The binder covers a mixed surface on its target, an iron-binding protein: a helix with exposed hydrophobic side chains, strands that present a tyrosine among lysines, and the loops and short helical turns beside them.

The target sequence is: MPYSKEVNDRFYGVLNNPQEFSVGRFDPKDPDVATGMTGAPACGDVMKLQLKLDIDERIIDVKFKTYGCGSAIASSTMFVDMLKGKTIEEAKQIKDRDIAEALQLPPIKLHCSVLAEDSIKKAIENWEEKSEHRKHNQYDSSNDEVGQIT

The starting design is a helical minibinder of 94 residues: SEEEMKRILYKLLSLYKDQAEDAVEDFKDLEDIKELMKEIVKNFEQDLEQLLEEDSTEEIRKLRRELKKRFREFVERILERAEEEDEEEEEENN

Computed backbone of the complex, before any changes:
């Protein structure tokens, strides 16, 4: 068996019902959604991670898209489950090593945990930008460079 | 069963068609899109092989070959459209 039973089961689950495994997109203009995108197209290791946050900055839902193969998609569903229920402050503490250990990634898949950590960092940066706009009245025109805050 | 395998293969195709469309939506640089499409096609064909069992029927094996061809053609059409849009933008800017 080239992959663990859990990875295989998740891959078939994603094929049958991707939304139940957090595969999908939120509206990036939703003020409660933080979006992070990371990776390199040339390597095919690109991930788009979206976190939906409540008023206490707790992650109540997650959606992702990845451009990897089925095993990368399945592993990403396991990573996404680690995020649900965490606050932004707790998510900041998640490192690639923690992801790799929790998911029991083989050495050849260790770059997936780095990609996952980077996507969290990018989503948190997006959230912090949206939070600053709320504090400074959202009609401020100074954010042309950060027009991805919605 | 054979019907379940057919459904799974078509769902795999749907998953990868979404990736191909997402690539054009998420990236603007034509060269980045082309590089990502190469990986998307490669990954589709690898997963298609991994999903097939050694005891698959000839009908399922024929479908696999058809889906490989179909997905490559789909990607080519997406890339042609992206190339045309890139050329139109250059003409309008001249």

All structures here are computed rather than measured, and each effect on binding is a judgment drawn from how a structure prediction model rates the interface.

At the start, the binder's first helix lays I8, K11, L12 and L15 against the target helix that bears F11, Y12 and L15. Farther along, binder D22 and D26 form salt bridges with a basic patch made of target R25, K48 and K65. The binder's second helix runs back from target P41, past Y67 and C69, to F11. All mutations are made in the binder.

The first variant changes Q to V at position 19 and D to L at position 26, and the result is a large predicted loss against the starting design. Binder Q19 hydrogen bonds to the backbone of target T66 and G68, whereas valine only rests against target Y67. Leucine at 26 touches target M37, T38 and G39, but gives up the aspartate's salt bridges to R25 and K48 and its hydrogen bond to Y67. Binder D22 also loses its bridge to target K65. Hydrophobic contact seems a poor substitute for this polar network, though the two mutations cannot be judged separately.

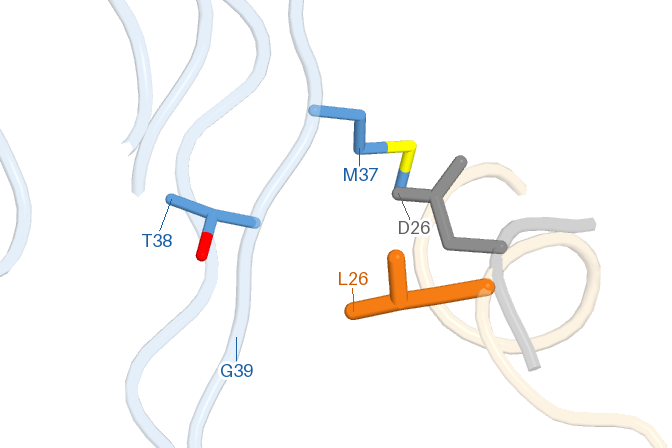
D to L at position 26 near target M37, T38 and G39, with the old binder laid onto the new pose; the old side chain is gray, the new one orange and target residues blue. Here and below, any dashes link polar atoms that lie close in one sampled model; only those that persist from model to model count as bonds in the text.

Changing L to M at position 36 and E to Q at position 54 is predicted to be beneficial. Methionine lies against target P41 and Y67, as leucine does, while position 54, in a loop, has no lasting target contact in either form. Nearby, binder A23 gains a backbone hydrogen bond to target Y67, and binder F27 now packs against that tyrosine. The flexible methionine may let its neighbors settle around the ring, but its contribution is not isolated. Both mutations are carried forward.

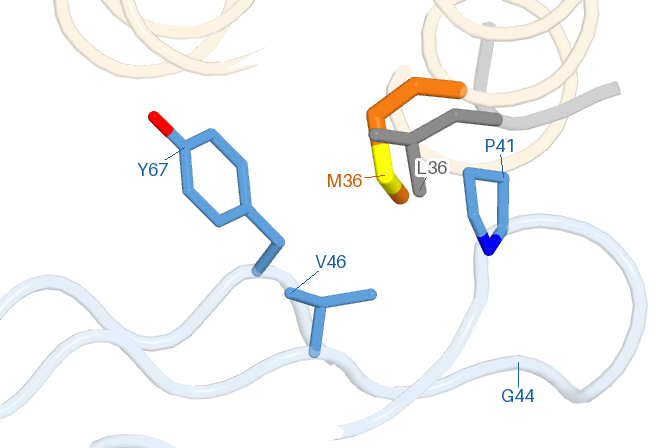
L to M at position 36, with target P41, G44, V46 and Y67.

Next come Q to D at position 19, Q to F at position 50 and E to Q at position 53, which together give a predicted gain. Aspartate at 19 trades a hydrogen bond to the target T66 backbone for a salt bridge with target K65. On the second helix, glutamine at 50 only grazes target Y3, whereas phenylalanine packs against it. Loop position 53 stays off the interface. Charge pairing, aromatic packing or both could explain the gain, and this variant becomes the best design so far.

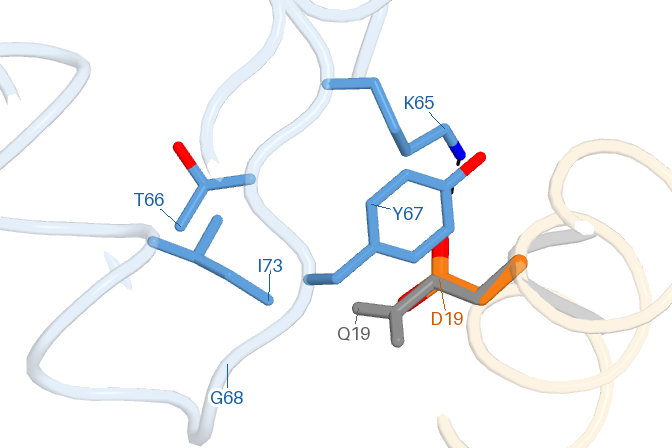
Q to D at position 19, with target K65, T66, Y67 and G68.

A variant with Y to K at position 16, E to N at position 35 and N to Y at position 43 is predicted to be strongly deleterious. In the best design so far, binder Y16 hydrogen bonds to the target G68 backbone, binder E35 touches target P41, and binder N43 lies against target G68 and C69. The variant cannot be placed reliably on the target, so there are no new contacts from which to read a cause.

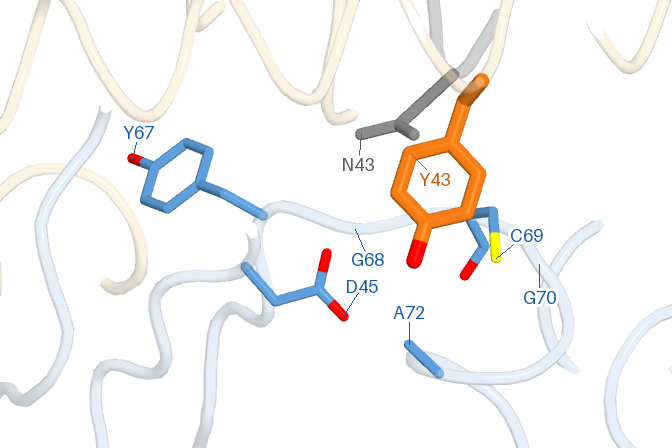
N to Y at position 43, with the variant laid onto the earlier design's pose near target D45, Y67, G68 and C69.

The combination of I to L at position 8, N to Y at position 43 and E to K at position 59 is predicted to be neutral. Leucine keeps the isoleucine's contact with target Y12, and position 59, on the third helix, does not engage the target. Tyrosine at 43 reaches farther than asparagine, adding hydrogen bonds to the side chain and backbone of target D45 and packing against Y67. A richer set of contacts need not improve a design, and these mutations are not kept.

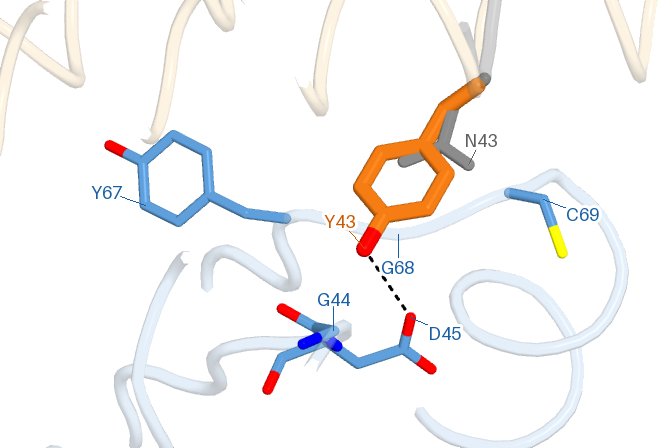
N to Y at position 43, with target G44, D45, Y67, G68 and C69.

With I to L at position 8 and N to Y at position 43 now joined by K to R at position 34, the prediction is again essentially unchanged. Binder L8 still meets target Y12, and binder Y43 hydrogen bonds to target D45 while covering Y67, G68 and C69. Neither lysine nor arginine at 34 holds a contact with the target, so this swap, which conserves charge, has little to act on.

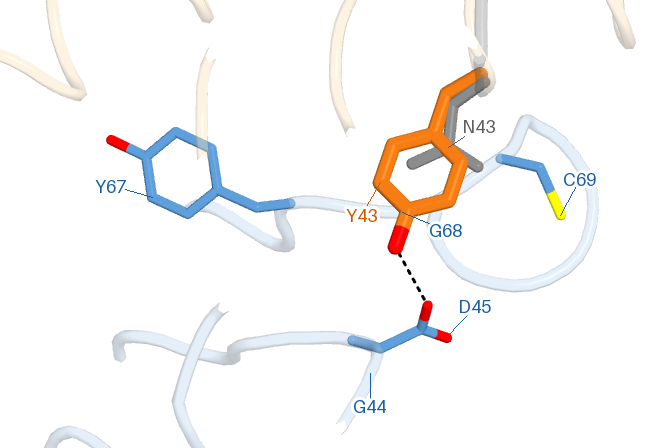
N to Y at position 43, shown beside target D45 and Y67 to C69.

Changing I to F at position 40 and L to F at position 51 brings a predicted loss. Position 40 stays against target Y67, and the ring at 51 adds target L15 to the leucine's contacts with F11 and Y12. However, the backbone hydrogen bonds from binder D22 and A23 to target Y67 disappear, and binder D47 loses touch with target C69. One reading is that extra bulk on the second helix disturbs the fit around the target tyrosine.

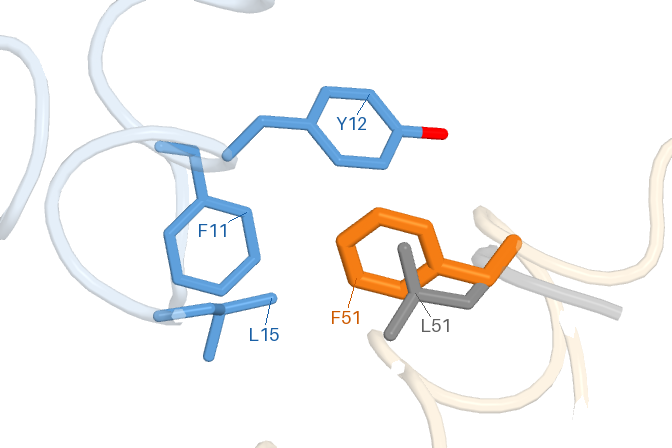
L to F at position 51, with target F11, Y12 and L15.

Pairing N to Y at position 43 with E to K at position 76 is predicted to be neutral. Position 76 lies on the third helix and makes no stable target contact with either charge, so this is close to a test of the tyrosine alone. It again adds a hydrogen bond to target D45 and contact with target Y67, which perhaps only repay the cost of removing water from these polar groups.

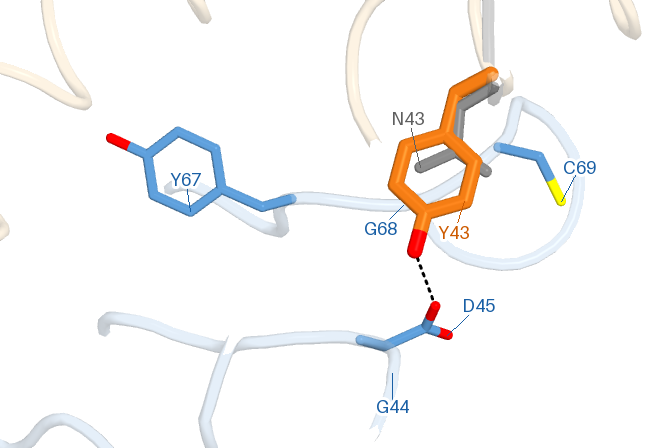
N to Y at position 43, among target G44, D45, Y67, G68 and C69.

A large predicted loss follows from L to M at position 12 and F to M at position 50. Leucine at 12 touches target F11 and L15, but methionine keeps only L15. At 50, methionine fails to maintain the phenylalanine's packing against target Y3. Binder L15 also leaves target V14, and binder A23 loses its hydrogen bond to target Y67. Both replacements are hydrophobic, which suggests that shape matters at one or both sites.

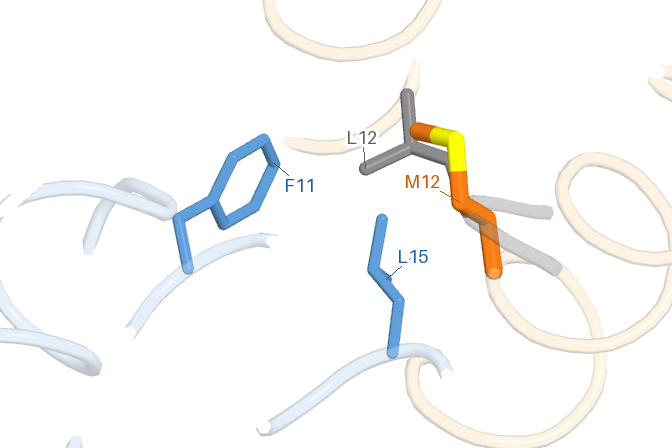
L to M at position 12, with target F11 and L15.

The next variant carries Y to R at position 16, D to F at position 47 and F to V at position 50, and is predicted to be strongly deleterious. Arginine preserves the hydrogen bond to the target G68 backbone. Phenylalanine at 47 still touches target F11 and C69, but cannot make the aspartate's hydrogen bond to the G70 backbone, and the short valine loses contact with target Y3. Binder L12 and L51 also come away from target F11, so the damage may extend across the hydrophobic patch.

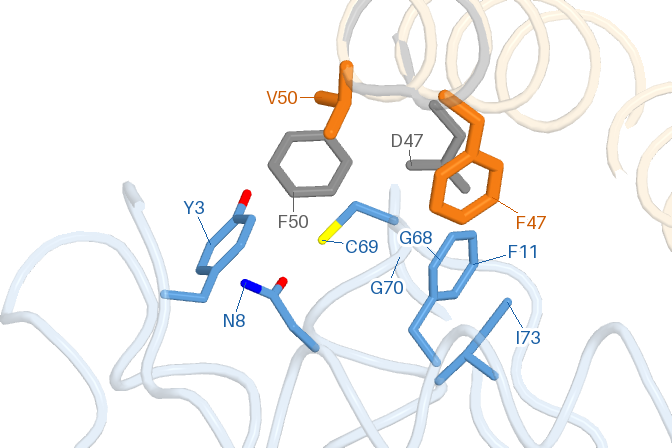
D to F at position 47 and F to V at position 50, with target Y3, F11, C69 and G70.

Mutating K to E at position 11, L to P at position 12 and E to Q at position 35 is predicted to be deleterious. Positions 11 and 12 both keep contact with target L15, but the first loses target N16 and the second target F11. Glutamine at 35 adds target A42 alongside P41. Proline lacks the backbone hydrogen a helix relies on, and a distorted first helix could explain why binder I8 also leaves target Y12.

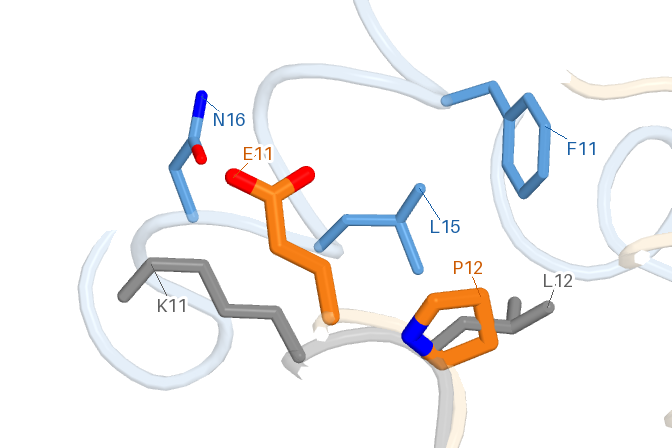
K to E at position 11 and L to P at position 12, with target F11, L15 and N16.

Together, D to F at position 32, M to I at position 36 and L to F at position 51 give a predicted loss. The phenylalanines touch the same target residues as the side chains they replace. Isoleucine at 36 keeps target V46 and Y67 but loses P41, as does binder F27, and binder D47 parts from target C69. Looser packing around target P41 may contribute. So may phenylalanine at 51, now present in two losing variants, though never alone.

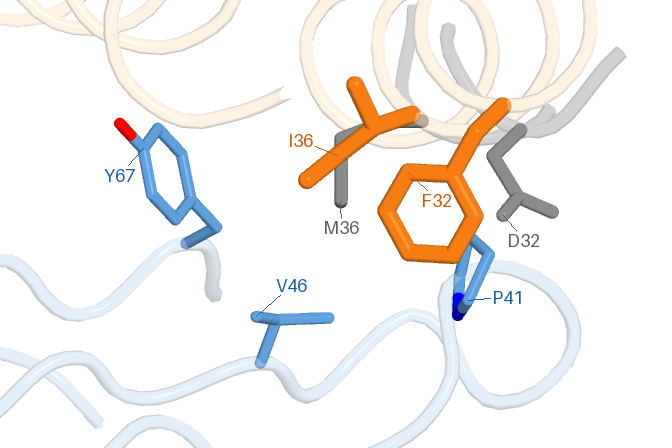
M to I at position 36 and D to F at position 32, with target P41, V46 and Y67.

For D to P at position 26 with D to N at position 32, the predicted loss is large. Asparagine at 32 stays on target P41. Proline at 26 retains only target M37, giving up the salt bridges to R25 and K48 and the hydrogen bond to Y67, and binder D22 loses its bridge to target K65. Proline may strain the helix, but the variant with leucine here sheds the same polar interactions, making the missing aspartate a likely shared cause.

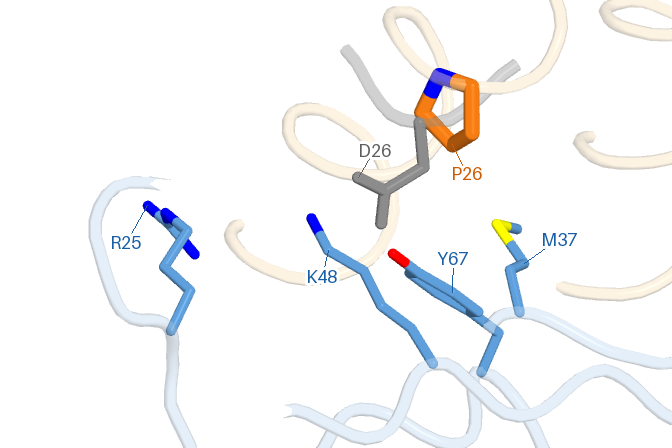
D to P at position 26, with target R25, M37, K48 and Y67.

Combining E to R at position 21, N to Y at position 43 and E to A at position 88 yields no appreciable predicted change. Positions 21 and 88, on the first and third helices, form no persistent target contacts before or after. Binder Y43 once more hydrogen bonds to target D45 and reaches target Y67, and the best design so far stays as it is.

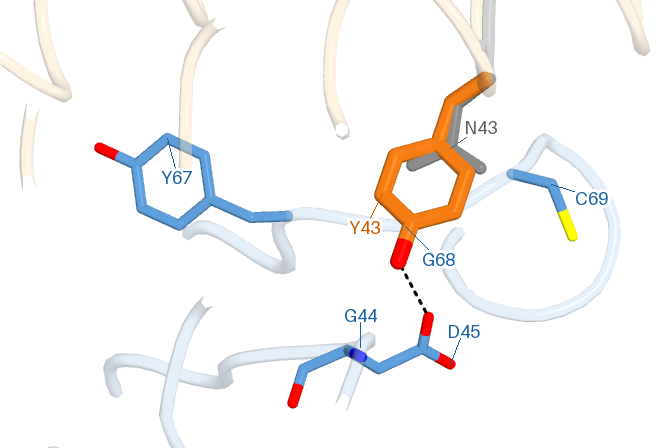
N to Y at position 43, viewed with target D45, Y67, G68 and C69.

A variant with L to F at position 15 and M to I at position 36 is predicted to be neutral. Phenylalanine keeps the leucine's contacts with target V14 and L15 and extends to P18, V23 and I73. Isoleucine at 36 this time holds target P41 and Y67 but loses V46. The mutations may each be harmless or may offset one another, and neither is kept.

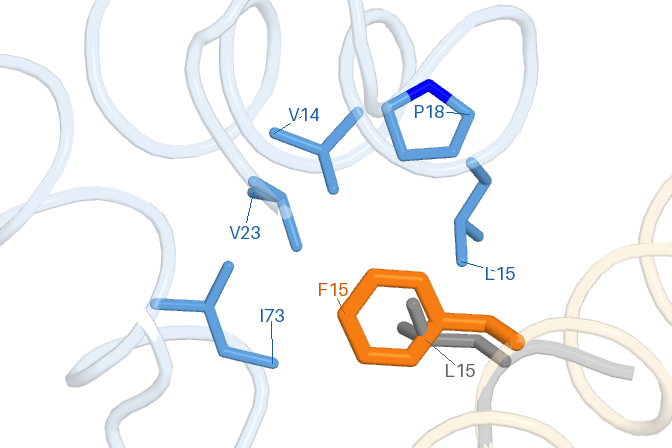
L to F at position 15, with target V14, L15, P18, V23 and I73.

The best design overall is therefore the third variant, a predicted gain over the start with a confidently modelled interface. It carries Q to D at position 19, L to M at position 36, Q to F at position 50, and E to Q at positions 53 and 54.

Its sequence is: SEEEMKRILYKLLSLYKDDAEDAVEDFKDLEDIKEMMKEIVKNFEQDLEFLLQQDSTEEIRKLRRELKKRFREFVERILERAEEEDEEEEEENN

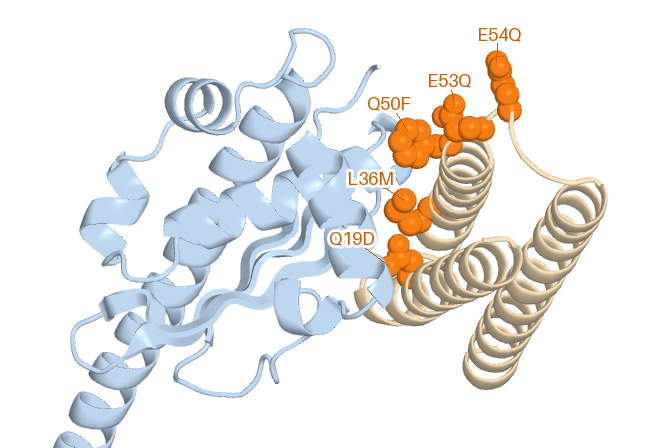
The whole final complex, with the target pale blue, the binder pale orange and side chains that differ from the start as orange spheres.

Against this target, the predictions favor acidic side chains at binder positions 19, 22 and 26, facing the basic patch of target R25, K48 and K65. Beside them, target Y67 is best surrounded by hydrogen bonds from binder D26 and the backbone at 22 and 23, with hydrophobic packing from binder F27, M36 and I40. The target's hydrophobic helix suits aliphatic side chains at binder positions 8, 12 and 51, with leucine or possibly phenylalanine at 15. The favored design also has an aromatic ring at 50 for target Y3, and uses binder Y16 and D47 to hydrogen bond to the target backbone at G68 and G70.

Since the mutations come in groups, single-position rules remain inferences. The predictions argue against removing the aspartate at 26 or 47, putting proline in the first helix, replacing binder L12 or F50, and crowding positions 40 and 51 with phenylalanine. Tyrosine at 43 is tolerated in most combinations but brings no predicted gain, and neither do the charge changes made alongside it away from the interface.